Reading a nanobody interface on a Streptomyces anti-sigma factor antagonist

The surface this nanobody covers on its target, an anti-sigma factor antagonist from Streptomyces, is built mostly from helices. Leucines, an isoleucine and a tryptophan lie there among small polar serines and threonines. All structures and binding effects described here are computational predictions, with no experimental measurements behind them.

Target sequence: MTDTLRLSVRRPGPDLAVATLIGDVDLHTAPVLRADALELIETGTPRLILDLAQVDYFDSTGLSVLIGIWHAAREAGGTLVLAAVPGRLTRMLSLTGVDALLPVHATLAEALAYSGGGASG

Starting nanobody: DVQLVESGGGLVQAGGSLRLSCAASGFTISDDYMYWGRQAPGKGREWVSGIVTNIDYIAYASSVKGRFTISRDNAKNTLYLQMNNLKPEDTALYYCAKVSLKDFDHIYWGQGTQVTVSS

The predicted pose of the binder on its target:
Amino acid sequence: MTDTLRLSVRRPGPDLAVATLIGDVDLHTAPVLRADALELIETGTPRLILDLAQVDYFDSTGLSVLIGIWHAAREAGGTLVLAAVPGRLTRMLSLTGVDALLPVHATLAEALAYSGGGASG
Amino acid sequence: DVQLVESGGGLVQAGGSLRLSCAASGFTISDDYMYWGRQAPGKGREWVSGIVTNIDYIAYASSVKGRFTISRDNAKNTLYLQMNNLKPEDTALYYCAKVSLKDFDHIYWGQGTQVTVSS
């Protein structure tokens, strides 16, 4: 378990951001995730995709933050979508019902298609 | 101190109904994501239903849709689960849990209340 988390952000559309999480989500790093995600929502990208492919550790503090971000996104008229959640984390999301609150996709490509209303066609 | 105390479990015949209560203290339920889970003998935990009370978002597991209803009474700081048309496979220890929308310490959950459905 490390104390580091970094978000690499892209904006593929005018109100859509993709944040790739790199590192661990735990008690020490969850405030960084919350602060960065809320800023993206508040500054004009209320539709947010979190790409979790590079997340090695994710605990109940991280789940709390995800629910809070989802709540903020919905209040701003957008949504929170998760992409590339590893199988172990998928089980944690299922046990807490987080995957019933917000869309979870196996790949970033699927999450982008869902969020953009699909590619042309 | 955050505390969640479940009640209302018991023995009921198949087709019957029970209403579970989850009395919360140490926080205001209107500010949180709250959910009911259950654990059947020899099985893992299963999510049943959740509510984000300040935006009235409610979700159910497919196995209970149409039979169970989650609700709350903010004045009593209490979460409820109305369970209708109960089946023997609903037999489990039912617990409530909360996740803070402002704080992100961890998930808090109670000790649960036993529901036993006889055939």

Residues are numbered sequentially along each chain, without an antibody numbering scheme. Each round mutates the template, meaning the best design so far, and is compared with it.

What does S100L do in CDR3, where the binder's Ser100 only grazes target Ser64? The variant is predicted to bind far more weakly, and no reliable pose emerges. Leucine may need more room than this spot offers.

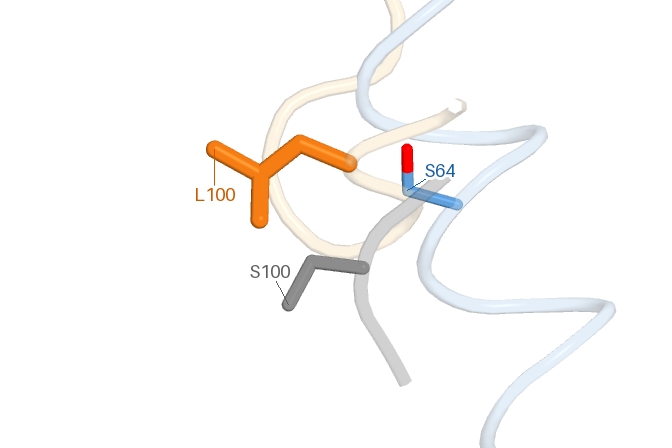
S100L is overlaid on the template's pose near target Ser64, with the old side chain gray, the new one orange and the target blue. Throughout, dashed lines are the polar contacts of just the one model drawn; the text follows the consensus of the predictions, so the two can differ.

How about D31N + D105F, when Asp31 in CDR1 has no lasting target contact and Asp105 in CDR3 brushes target Ser60 and Thr61? This pair is predicted to bind more tightly and becomes the template. Asn31 still makes no steady contact, while Phe105 rests on target Leu27. Binder Asp103 gains a backbone hydrogen bond to target Ser64, and binder Tyr57 loses its bond to the backbone of target Ala100. The added nonpolar contact could help, but the two mutations' effects cannot be separated.

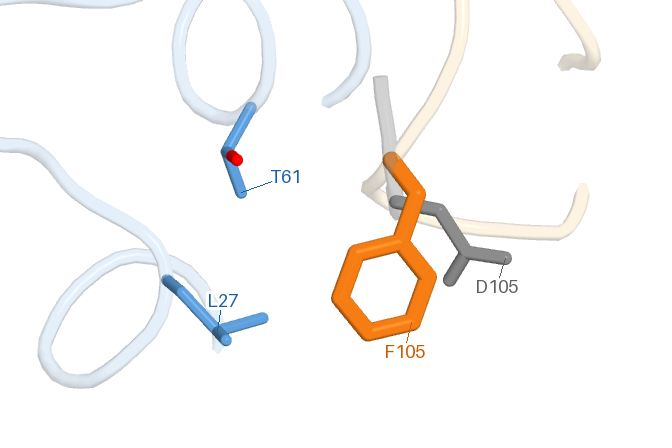
D105F is shown with target Leu27 and Thr61.

Binder Val99, in CDR3, lies against target Ser64 and Ile67. What follows from V99L? Predicted binding is tighter, and the mutation is carried forward. Leu99 touches target Leu63 and Ile67, and binder Ile107 now meets target Ser60. The longer side chain probably reaches the nonpolar part of this helix better.

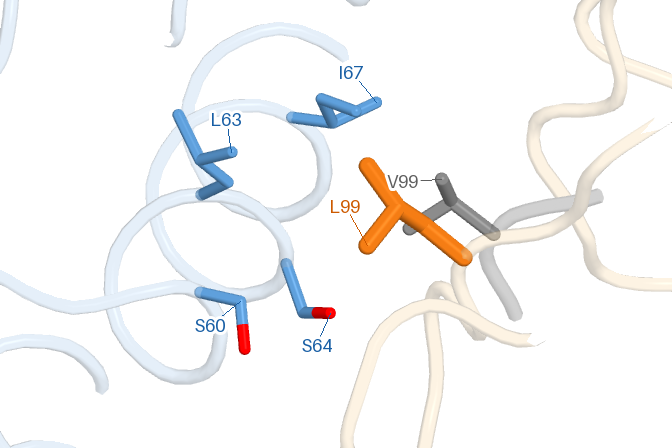
V99L is shown with target Ser60, Leu63, Ser64 and Ile67.

In CDR1, Tyr33 contacts target Ile67 and Leu101 and hydrogen-bonds to the backbone of target Thr96. The binder's own Leu101, in CDR3, also touches Ile67. How does Y33H + L101D fare? It is predicted to bind much more weakly and cannot be placed with confidence. Shortening the aromatic residue and putting a charge beside isoleucine could each be costly.

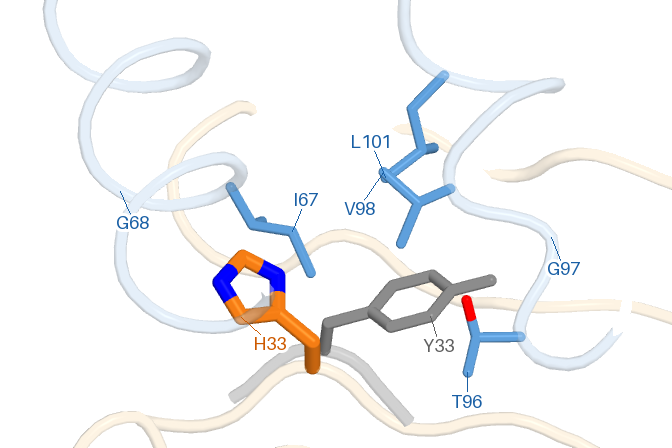
Y33H is overlaid on the template's pose near target Ile67, Thr96 and Leu101.

What happens with N54H + L99E, given that Asn54 in CDR2 touches and hydrogen-bonds to target His71, and binder Leu99 sits on target Leu63 and Ile67? Binding is predicted to be far weaker, with no dependable pose. Burying glutamate among nonpolar residues is a plausible cause, though His54 may contribute.

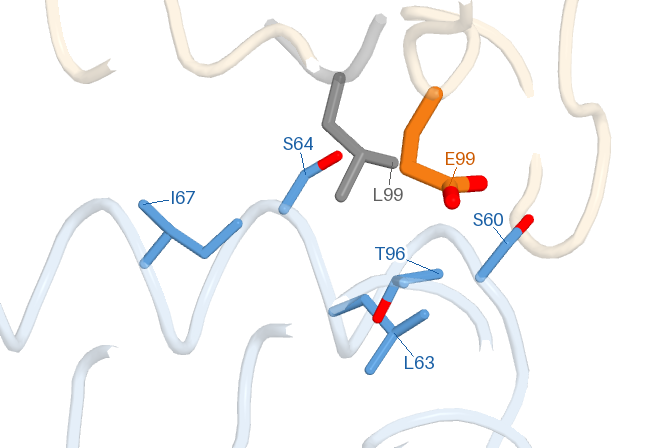
L99E is overlaid on the template's pose near target Leu63, Ser64 and Ile67.

Y33L puts an aliphatic side chain where the binder's tyrosine meets target Ile67, Leu101 and the Thr96 backbone. What is the effect? The variant is predicted to bind much more weakly, and its placement is uncertain. Leucine lacks both ring and hydroxyl, which suggests that hydrophobicity alone is insufficient here.

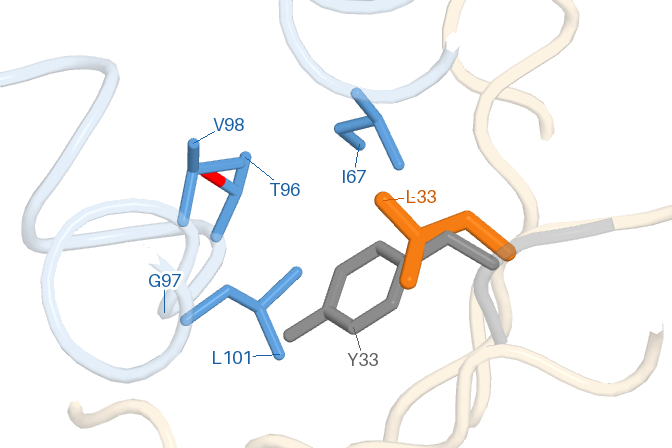
Y33L is overlaid on the template's pose beside target Ile67, Thr96 and Leu101.

Ile55 in CDR2 leans on target Trp70 and His71. Where does I55Y lead? To far weaker predicted binding. Tyr55 keeps His71 and hydrogen-bonds to target Glu75, but leaves Trp70. Packing also disappears between binder Arg45 and target Leu95, and between binder Asn54 and His71. The new polar bond apparently cannot repay the lost packing.

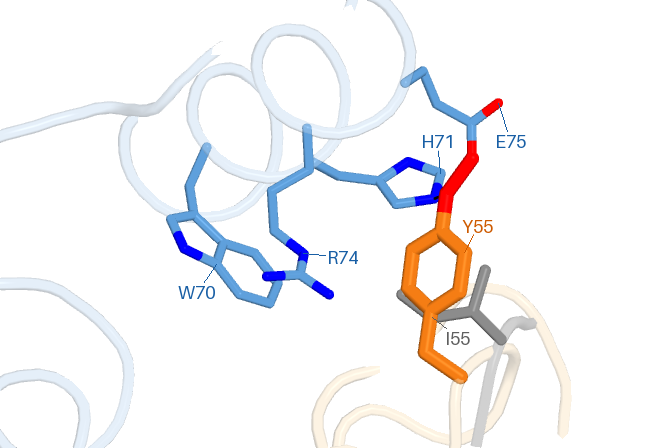
I55Y is shown with target Trp70, His71, Arg74 and Glu75.

And Y33W, which enlarges the binder ring that lies on target Ile67 and Leu101 and bonds to the Thr96 backbone? It is predicted to bind far more weakly, without a trustworthy pose. Tryptophan may be too broad, or may hold its hydrogen-bond donor in an unsuitable place.

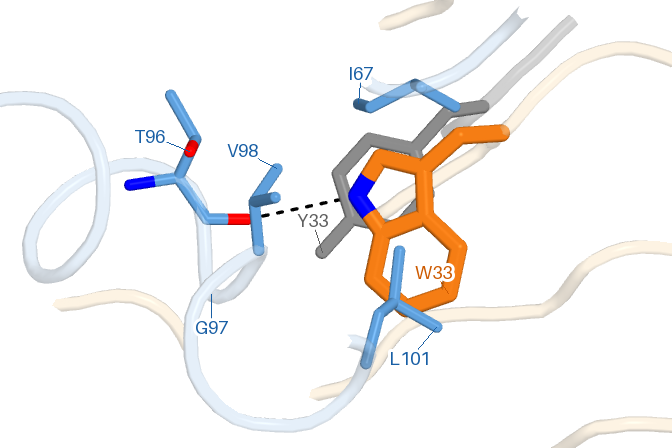
Y33W is shown with target Ile67, Thr96, Gly97, Val98 and Leu101.

In the current template, binder Phe105 only skims target Ser60, Thr61 and Ser64. What comes of restoring aspartate with F105D? This design is predicted to bind more tightly and takes over as template. Asp105 makes a backbone hydrogen bond to Ser60. With Leu99 present, phenylalanine no longer rests on target Leu27, so a polar residue may suit these surroundings better. The earlier paired gain also need not have come from Phe105.

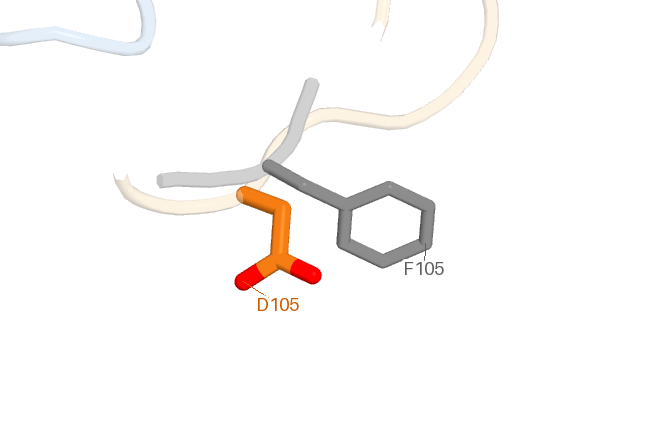
F105D is shown with no target residue close enough to draw.

Binder Leu99 now contacts target Ser60, Leu63 and Ser64. What does the reversal L99V bring? Predicted binding becomes much weaker. Val99 retains only Ser64, although binder Asn54 regains packing on target His71 and binder Asp103 gains a backbone hydrogen bond to Ser64. This supports the idea that reaching Leu63 matters.

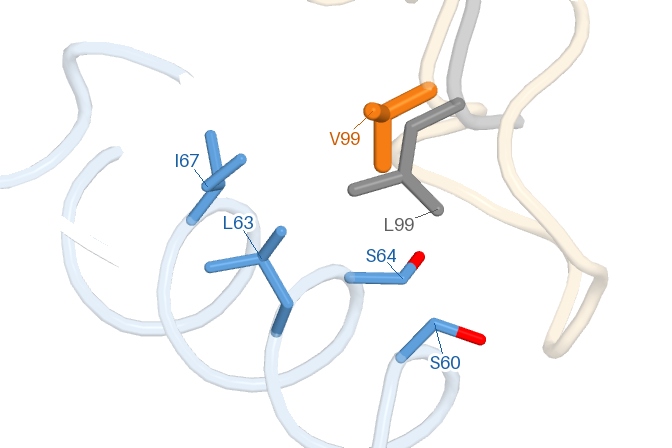
L99V is shown with target Ser60, Leu63, Ser64 and Ile67.

Binder Tyr33 touches target Ile67, Thr96 and Leu101 while bonding to the Thr96 backbone. How does Y33S, with its hydroxyl on a small side chain, compare? It is predicted to bind far more weakly, and no convincing pose is found. Serine is probably too short to supply either the bond or the packing.

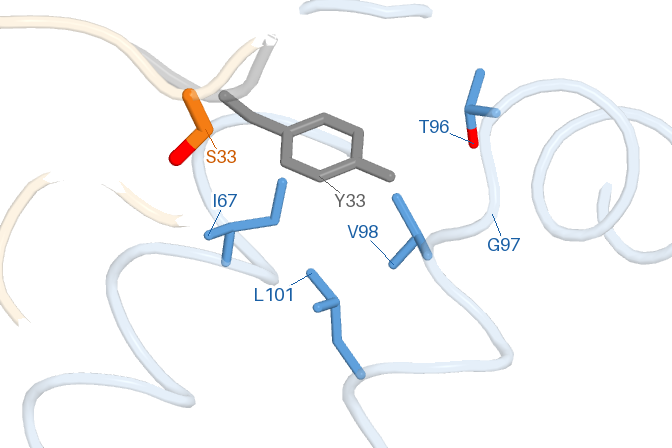
Y33S is overlaid on the template's pose near target Ile67, Thr96 and Leu101.

What about V52F in CDR2, where valine nestles against target Trp70 and Leu101? The prediction is much weaker binding. Phe52 keeps both contacts, and both it and binder Leu99 pick up target Ile67. However, binder Tyr33 loses its packing on target Ile67 and Leu101, and binder Ile55 loses Trp70. The large ring seems to crowd out its neighbors.

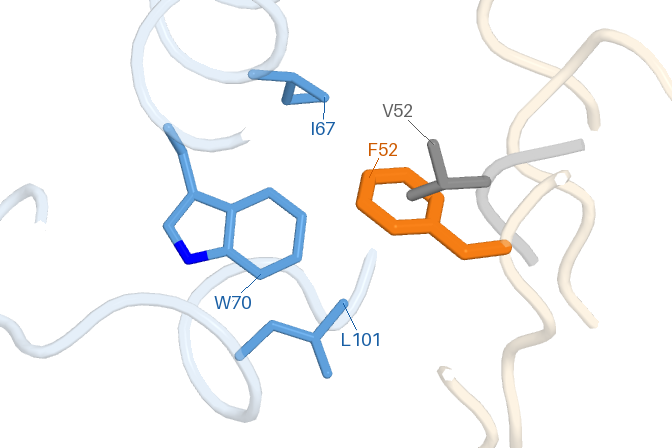
V52F is shown with target Ile67, Trp70 and Leu101.

Val52 and Tyr57 in CDR2 both touch target Trp70 and Leu101, and Tyr57 also reaches target Arg74. What results from V52I + Y57F? The pair is predicted to bind far more weakly. Both new residues keep Trp70 and Leu101, but the Arg74 contact goes, and binder Phe104 loses target Ala30. Either the added bulk or the missing hydroxyl could be responsible.

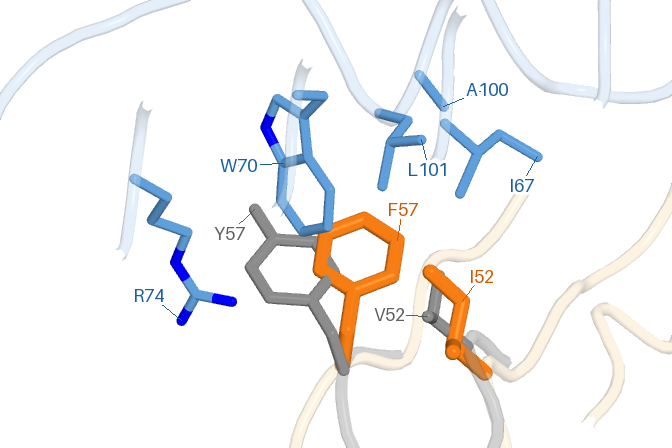
V52I + Y57F is shown with target Ile67, Trp70, Arg74, Ala100 and Leu101.

What, then, does V52I do alone, at that same spot against target Trp70 and Leu101? Predicted binding is about unchanged, and the template keeps valine. Ile52 holds both contacts and adds target Ile67. One extra carbon appears tolerable, which points to Y57F, alone or in combination, as the previous round's problem.

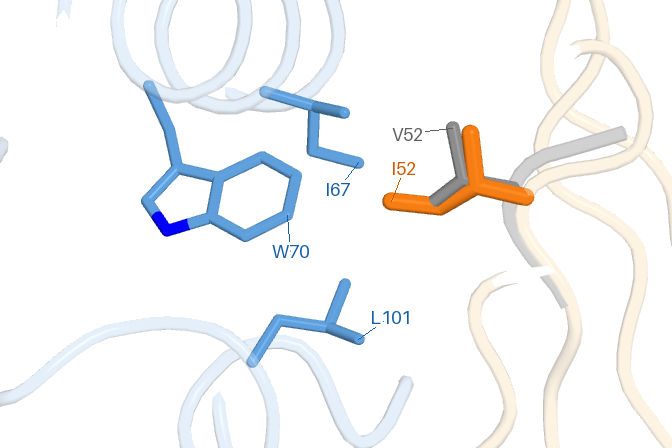
V52I is shown with target Ile67, Trp70 and Leu101.

Y33H + D103N changes the binder tyrosine on target Ile67, Thr96 and Leu101, along with a CDR3 aspartate that scarcely meets target Ser64. Which way does it go? It is predicted to bind much more weakly, with its pose unresolved. Histidine is the likelier cause, given the other replacements of Tyr33, but neither mutation is tested alone.

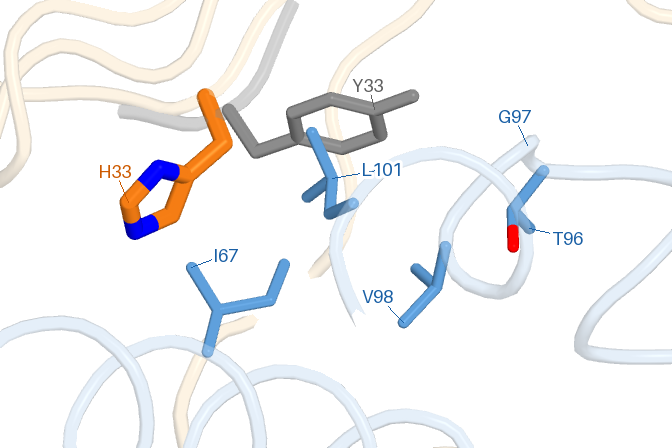
Y33H is overlaid on the template's pose among target Ile67, Thr96, Gly97, Val98 and Leu101.

With binder Val52 against target Trp70 and Leu101, and binder Asp105 making a backbone hydrogen bond to target Ser60, what does V52F + D105E give? Far weaker binding is predicted. Phe52 adds target Ile67 and binder Ala59 meets target Leu101, but Glu105 hardly reaches Ser60. Binder Phe104 loses target Ala30 and Pro31, and binder Ile107 loses Ser60. V52F alone is already costly, so the share due to D105E is unclear.

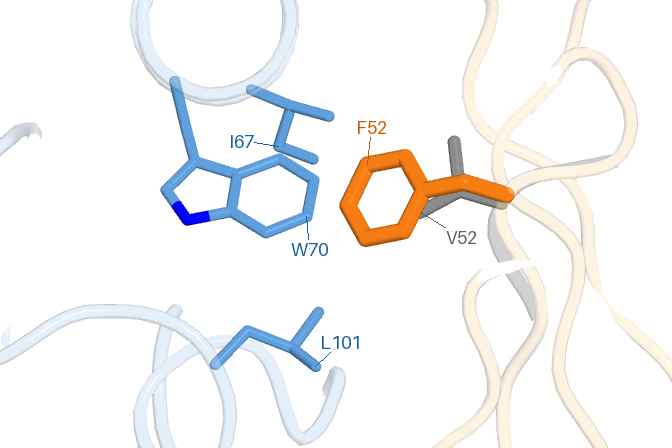
V52F, from V52F + D105E, is shown with target Ile67, Trp70 and Leu101.

The best design overall is the template left by the F105D round. It differs from the start by D31N + V99L, has a confidently modelled interface, and is predicted to bind far more tightly than the start.

Final nanobody: DVQLVESGGGLVQAGGSLRLSCAASGFTISNDYMYWGRQAPGKGREWVSGIVTNIDYIAYASSVKGRFTISRDNAKNTLYLQMNNLKPEDTALYYCAKLSLKDFDHIYWGQGTQVTVSS

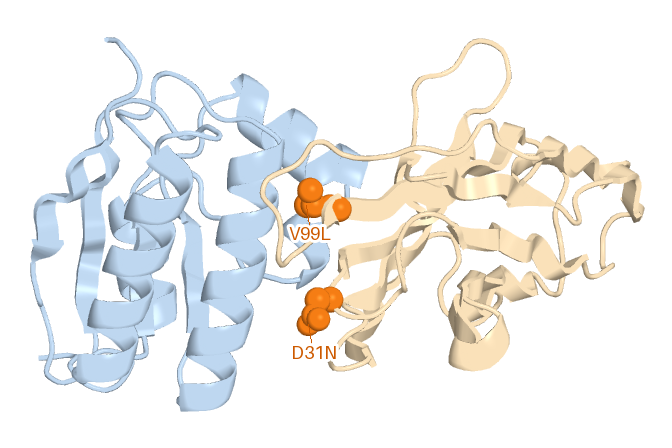
The final complex is shown with the target pale blue, the binder pale orange and the side chains that differ from the start as orange spheres.

For this target, the predictions favor tyrosine at binder position 33, where it combines packing on target Ile67 and Leu101 with a hydrogen bond to the Thr96 backbone. They also favor leucine at 99, long enough to reach target Leu63. Around target Trp70, they prefer valine or isoleucine at binder position 52, isoleucine at 55 and probably tyrosine at 57. Near target Ser64 and Ser60, serine at 100 and, alongside Leu99, aspartate at 105 suit the binder, each making a backbone hydrogen bond. Binder Asn31 is retained, though no contact explains a benefit.

The rest of the modelled interface involves binder residues never varied alone: Leu101 on target Ile67, Phe104 among target Leu27, Ala30, Pro31, Thr61 and Val65, Ile107 on target Ser60, and Tyr35, Arg45 and Trp47 around target Leu95 and Thr96. The predictions argue against replacing binder Tyr33, against aromatic rings at 52 or 55, against leucine at 100 and, less certainly, against acidic residues at 99 or 101. They also discourage gaining a contact at the expense of the packing around it.